Q: How can a small helical binder grip a surface where methionine, valine and leucine lie among acids and arginines?

A: It has to cover greasy side chains while accommodating the charges beside them. The target is a zinc finger DksA/TraR C4-type domain-containing protein from Pseudomonadota. All structures and binding effects here are computed predictions, not measurements.

Q: The target sequence is: MDEIDTSKFRERLETELEELTTLSEDASENRAPVELDQQSVGRLSRMDAMQVQQMAQAVERRRRDRIQKIRRALARIDDGDYGYCHDCDEPIAPGRLEIDPAAHLCVNCA

The starting minibinder, our first lead, is: SSEWEEERLAVAERILALSGLTSREKSQYRSLIQLVLRKAREQGRDMEDVAREVEEEYIESGLLDPEEGAEKFETLRELLRIIERALERAYRQ

Predicted structure:
């Protein structure tokens, strides 16, 4: 009960990190020059195309934020601090870590 | 099989092709769009309502983290809205 078994969580975090890092590379390579195609989209208006581009940028930002959250969680495992709330230092409930191994706040500080 | 579904999927493919999303992200959203369209057609329901129901089912079943799910399904609903506007525009012309 005193220490969290981090090996399972590390493996899950490393797997997700590799997947997300691969996705970021694909996004950089697959980014089309949307401005050049906006007027030729046919049924889609220029405003629709801009909204689609904005949505894709939001997805990319969320992916980058997730990558950083995972890296911080892995660093906490390396430092021996994993499983404790960043704000109040209380233990994070095991069920919360099982849902999201990258969680860094307990339910009271989240 | 359904012309209603096929028409909307064709617009979805154009949207995803222009999006700059990764191939895996495009595949994930395409699958979600297809699921929502099929359920909406079969049930005679609004696509946004069906998308909300699917989100709730995924969260309840443990298939989706609530924080991640909220953002993913917000994007899905925005995509569905763009699909409908694009079709409305096409029929108006």
């Amino acid at each position: 009960m005193d220490e969290i078994d981090t090996s399972k969580f590390r493996e899950r975090l490393e797997t997700e990190l590799e997947e997300l890092t691969t996705l970021s590379e694909d996004a950089s390579e697959n980014r089309a020059p949307v401005e050049l195609d906006q007027q030729s989209v046919g049924r889609l208006s220029r405003m629709d195309a801009m909204q689609v581009q904005q949505m894709a940028q939001a997805v990319e930002r969320r992916r980058r934020d997730r990558i950083q959250k995972i890296r911080r969680a892995l660093a906490r495992i390396d430092d021996g601090d994993y499983g404790y709330c960043h704000d109040c230092d209380e233990p994070i409930a095991p069920g919360r870590l099982e849902i999201d191994p990258a969680a860094h706040l307990c339910v009271n500080c989240a | 099989s359904s012309e209603w579904e096929e028409e909307r999927l064709a617009v979805a493919e154009r949207i995803l092709a222009l999006s700059g999303l990764t191939s895996r992200e495009k595949s994930q959203y395409r699958s979600l769009i297809q699921l929502v369209l099929r359920k909406a057609r079969e049930q005679g329901r609004d696509m946004e309502d069906v998308a909300r129901e699917v989100e709730e089912e995924y969260i309840e079943s443990g298939l989706l983290d609530p924080e991640e799910g909220a953002e993913k399904f917000e994007t899905l609903r925005e995509l569905l809205r763009i699909i409908e506007r694009a079709l409305e525009r096409a029929y108006r012309q």

What do the binder mutations E78D and L87I do?

A: Predicted binding is about the same. In helix 4, E78 rests against target M55, while the shorter D78 only grazes target Q51. Position 87 is marginal with either residue. Neither mutation is kept.

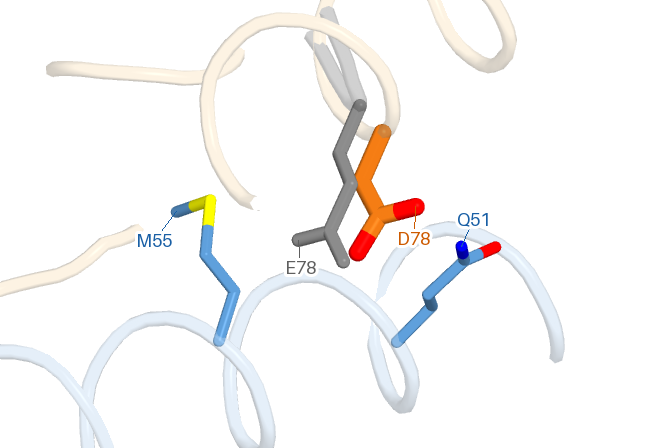
E78D near target Q51 and M55, with the old side chain gray, the new one orange and target residues blue. Throughout, dashed lines are the polar contacts of just the one model drawn; the text goes by what most predictions agree on, which may be fewer bonds.

Q: What about E25Q with D65Y?

A: This mutant comes out behind in the prediction, with no reliable placement. It gives up the salt bridge from E25 in helix 2 to target R63, and enlarges a loop residue that skims target I99. Either could matter.

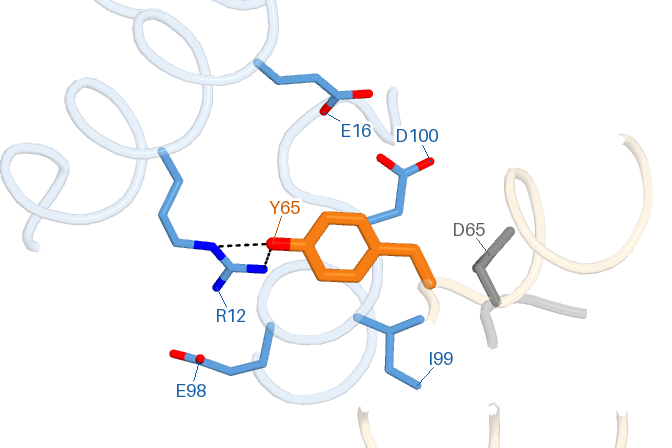
D65Y with target R12, E16, E98, I99 and D100.

Q: And E71W with L79R?

A: It is predicted to bind far worse, and its docking is uncertain. In helix 4, E71 pairs with target R62 and L79 lies on target M55. Removing a salt bridge while bringing charge to a greasy contact plausibly explains the loss.

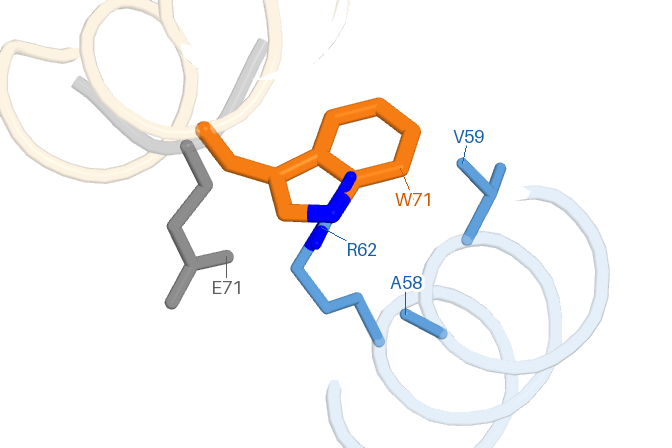
E71W laid onto the earlier design's pose, near target A58, V59 and R62.

Q: How does A86S fare?

A: The prediction hardly moves. In helix 4, alanine's packing against target R43 and L44 gives way to hydrogen bonds with the R43 backbone, apparently an even trade. Alanine stays.

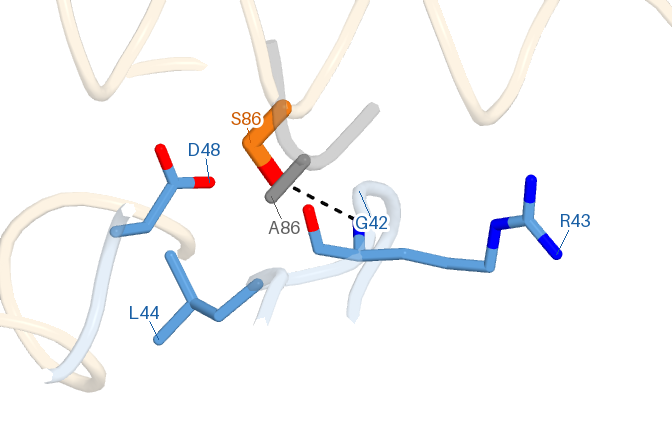
A86S beside target G42, R43, L44 and D48.

Q: And E67D?

A: It comes out level and is not kept. Neither acid makes a lasting target contact from this spot in helix 4.

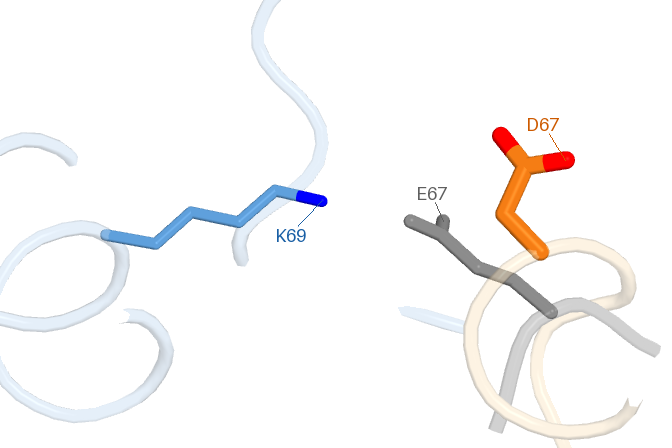
E67D with target K69.

Q: What happens with E7P and L21I?

A: Predicted binding is essentially unchanged, so the starting design stays. Proline in helix 1 loses E7's salt bridge to target R43, while loop residue 21 still covers target A56 and V59. New packing of binder L18 on target A49 and V52 may compensate.

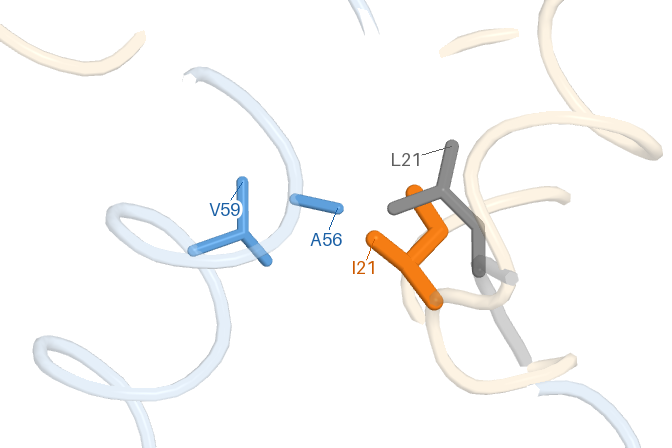
L21I against target A56 and V59.

Q: What does D65S do?

A: It comes out ahead in the prediction and becomes the current lead. Loop residue 65 goes from brushing target I99 to brushing R96, V107 and A110. The binder shifts, losing the salt bridge from its E25 to target R63, while its S23 gains hydrogen bonds to target E19. Shedding a charge may permit this new seating.

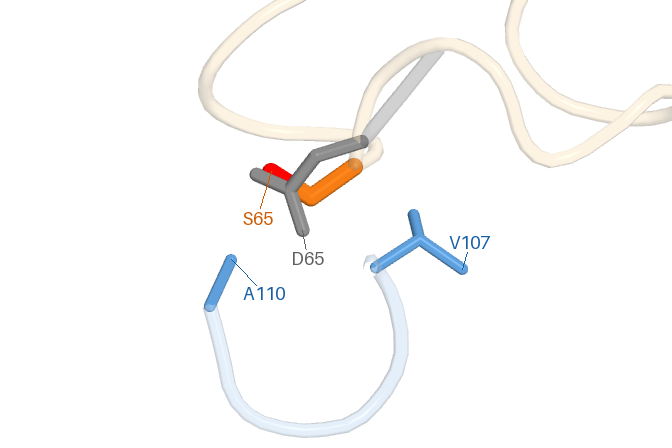
D65S near target V107 and A110, with the old binder laid onto the new pose.

Q: And L18R with E78F?

A: The pair is predicted to bind better and is carried forward. F78 replaces a hydrogen bond to target Q51 with packing on Q51 and M55, and aromatic rings generally suit methionine. In helix 1, R18 gives up leucine's packing on target V41 and only skims V52 and A56. Neither mutation can be credited alone.

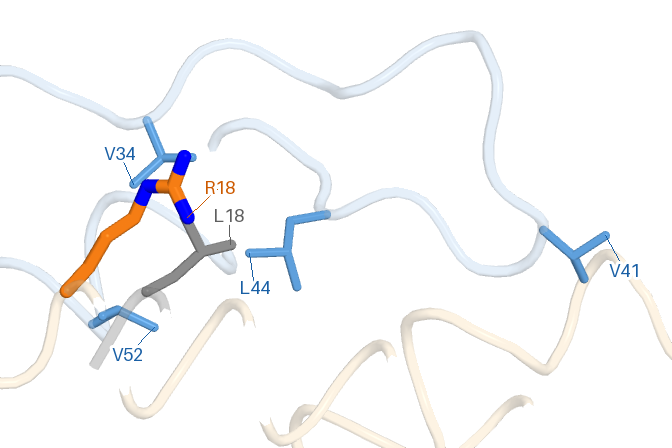
L18R among target V34, V41, L44 and V52.

Q: What about L63Q with S65D?

A: This falls behind the current lead in the prediction. Loop residue L63 lies against target G95 and I99, with a backbone hydrogen bond to R96; glutamine keeps none of that. D65 loses serine's contact with target A110, and the binder shifts. Both mutations plausibly loosen this loop's hold.

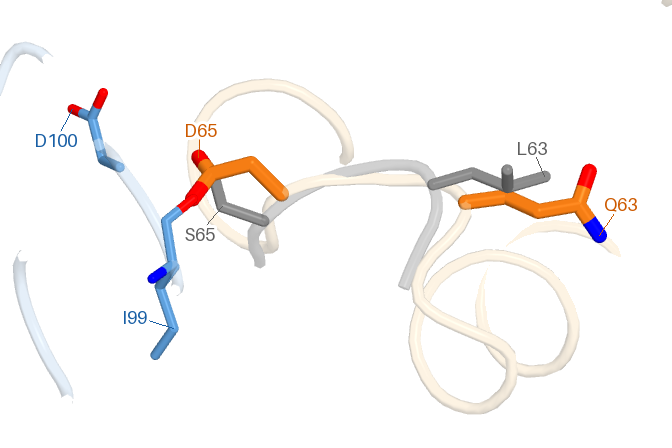
L63Q and S65D near target I99 and D100, with the old binder laid onto the new pose.

Q: How do T22R and E67L fare?

A: Predicted binding is far worse. Loop residue T22 hydrogen-bonds to target E16 and nestles against L20. In the shifted pose, arginine lies on target L23 and S24, close to the like charge of R63. L67 loses only a faint touch on target A110, so position 22 is the likelier cause.

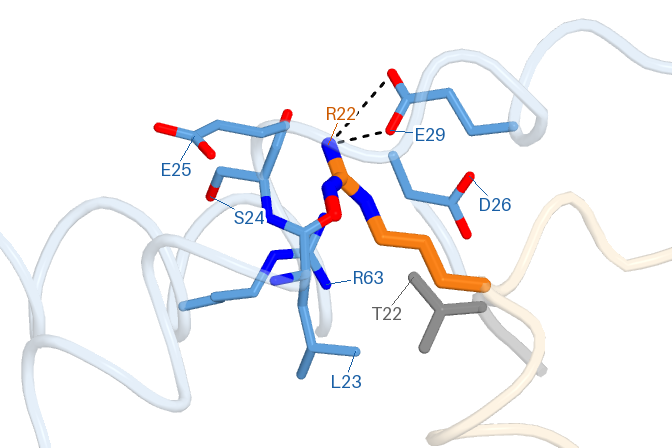
T22R near target L23, S24 and R63, with the old binder laid onto the new pose.

Q: And T22D with S23K?

A: The mutant lands far behind in the prediction. D22 still meets target L20, but sets a negative charge beside target E16. At the start of helix 2, K23 loses serine's hydrogen bonds to target E19 and forms no salt bridge in return.

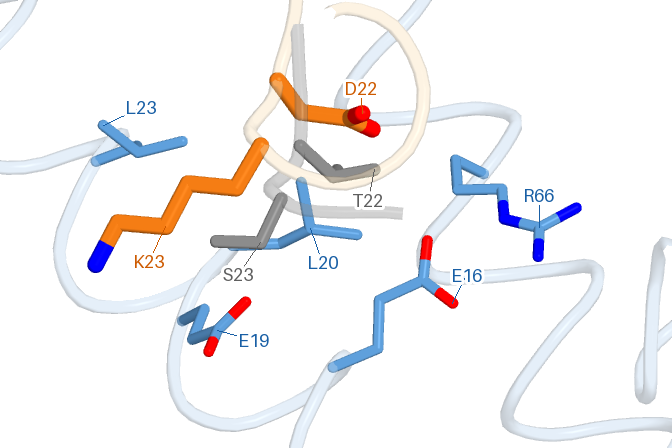
T22D and S23K with target E16, E19, L20, L23 and R66.

Q: What about L21W with R85H?

A: It is predicted to bind about as well, and the current lead stands. Tryptophan extends position 21's reach from target V59 to M55. In helix 4, histidine loses R85's salt bridge to target D48 and hydrogen bond to Q51. The effects may cancel.

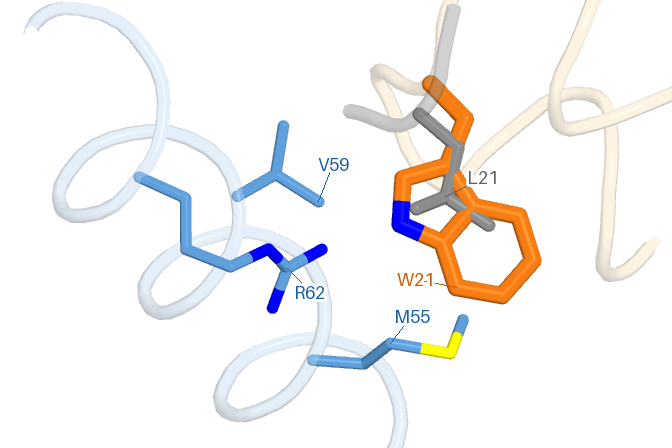
L21W beside target M55, V59 and R62.

Q: What does S23G do?

A: It is predicted to bind far worse. The backbone hydrogen bond to target E19 survives, but the side-chain one goes, as does binder T22's bond to target E16. Serine's hydroxyl appears important, and glycine may also loosen the helix.

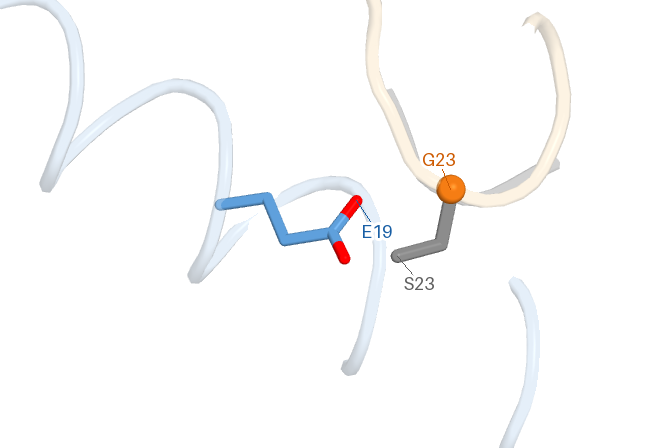
S23G opposite target E19.

Q: And R14Q with R24A?

A: This mutant comes out ahead in the prediction and is the new lead. In helix 1, position 14 swaps a hydrogen bond to target S40 for one to the target R43 backbone. In helix 2, alanine forfeits R24's salt bridge to target E16 and bond to the I99 backbone, but ends a close approach to target R66. Relieved repulsion may contribute, though the mutations are not separated.

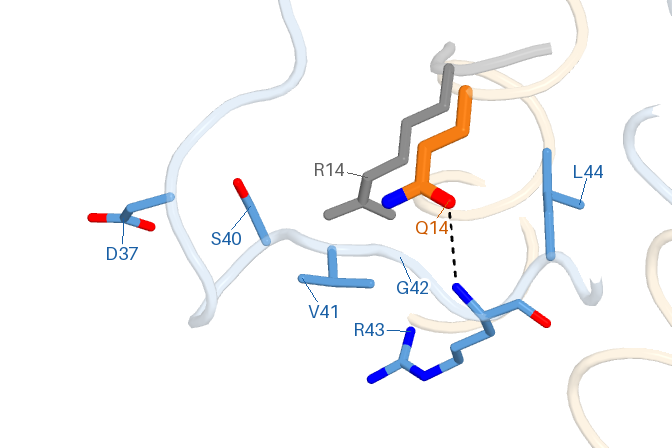
R14Q near target D37, S40, V41, G42, R43 and L44.

Q: How about Q14H with R18Y?

A: The prediction puts it far behind. Tyrosine adds packing on target V41, A49 and V52, but histidine loses the bond to the target R43 backbone. That bond may matter more, or the rings may fit poorly.

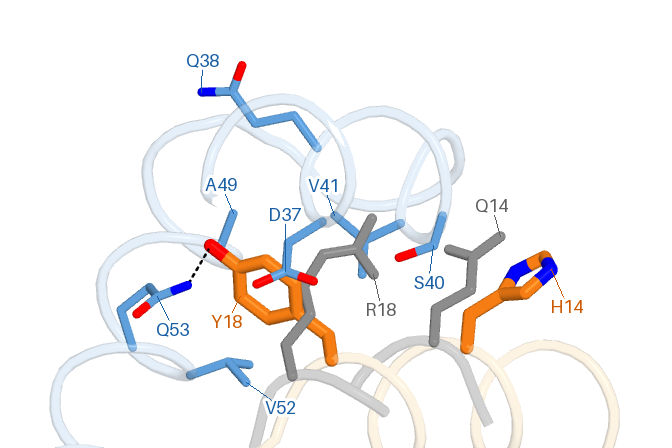
R18Y and Q14H near target S40, V41, A49 and V52.

Q: And Q28D with L64D?

A: Predicted binding drops sharply, and the binder moves. Q28 in helix 2 hydrogen-bonds to the backbone of target I99, while loop residue L64 covers its side chain. The aspartates keep neither interaction, probably being too short and too polar.

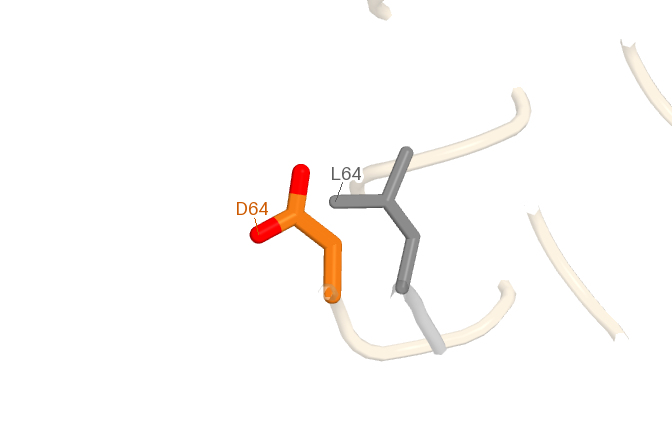
L64D with the old binder laid onto the new pose and no target residue close enough to draw.

Q: What does E7P do alone?

A: It is predicted to bind far worse. A glancing contact with target R43 becomes one with V41, which explains little. Proline may disturb helix 1, although the starting design tolerates it alongside L21I, so context seems to matter.

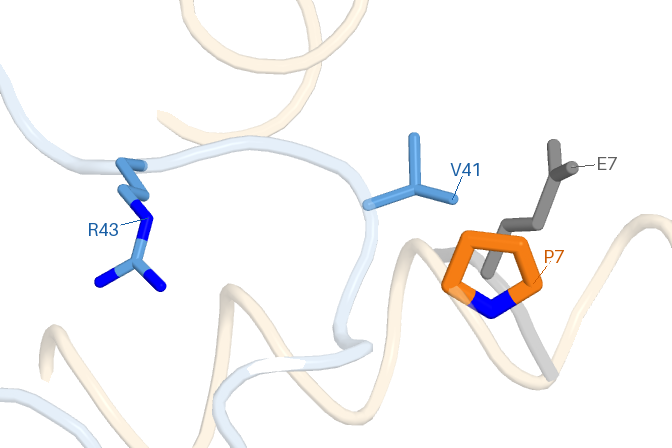
E7P near target V41 and R43.

Q: And L21I alone?

A: It comes out behind in the prediction. Leucine here spans target M55 and V59, while isoleucine, branching closer to the backbone, reaches only V59. The lost methionine contact may be the cost.

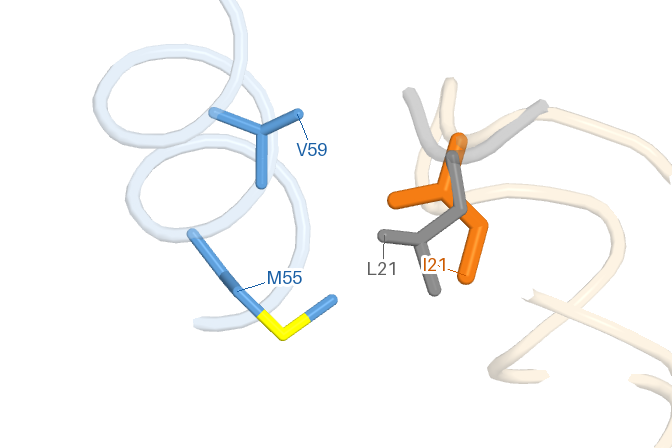
L21I with target M55 and V59.

Q: What about T22V with L79M?

A: The pair is predicted to bind better, and both are kept. Valine, shaped like threonine, still packs against target E16, E19 and L20 without the hydrogen bond. M79 lies on target M55 as leucine does, and may cover it differently now that binder L21 loses that contact. Binder G20 gains a backbone hydrogen bond to target R63. Which mutation helps is unresolved.

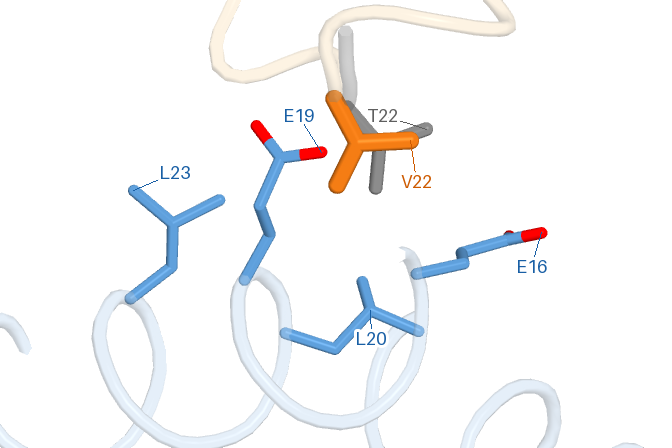
T22V among target E16, E19, L20 and L23.

Q: Which design is best overall?

A: That one, carrying R14Q, L18R, T22V, R24A, D65S, E78F and L79M. It is predicted to bind far better than the start, with a confidently modelled interface.

Its sequence is: SSEWEEERLAVAEQILARSGLVSAEKSQYRSLIQLVLRKAREQGRDMEDVAREVEEEYIESGLLSPEEGAEKFETLRFMLRIIERALERAYRQ

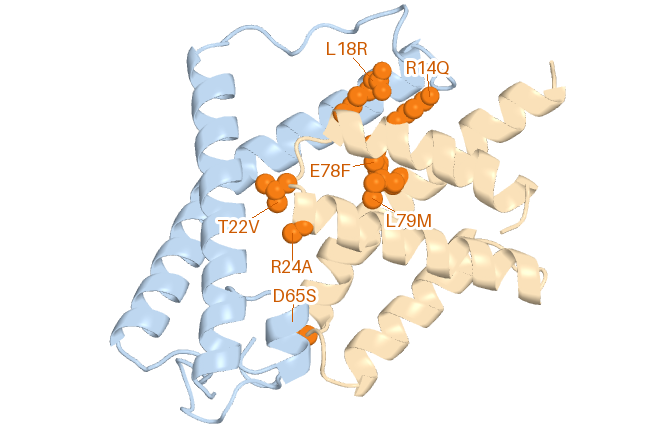
The final complex, with the target pale blue, the binder pale orange and side chains that differ from the start as orange spheres.

Q: So what does this target want from a binder?

A: The predictions favor nonpolar cover on its greasy patches: binder F78 and M79 on target M55, L21 on V59, and L63 and L64 on I99. They favor small, uncharged residues at binder positions 22 and 65, and S23's hydroxyl facing target E19. Binder Q14 and Q28 reach the target backbone at R43 and I99. Salt bridges complete the modelled interface, from binder E68 to target R96, E71 to R62, and R85 and R89 to D48.

They disfavor glycine at binder position 23 and, in the later design, proline at 7 or isoleucine at 21. Charges at 22, 64 or 79, and rings at 14 and 18 together, also look worth avoiding, though that evidence comes only from paired mutations.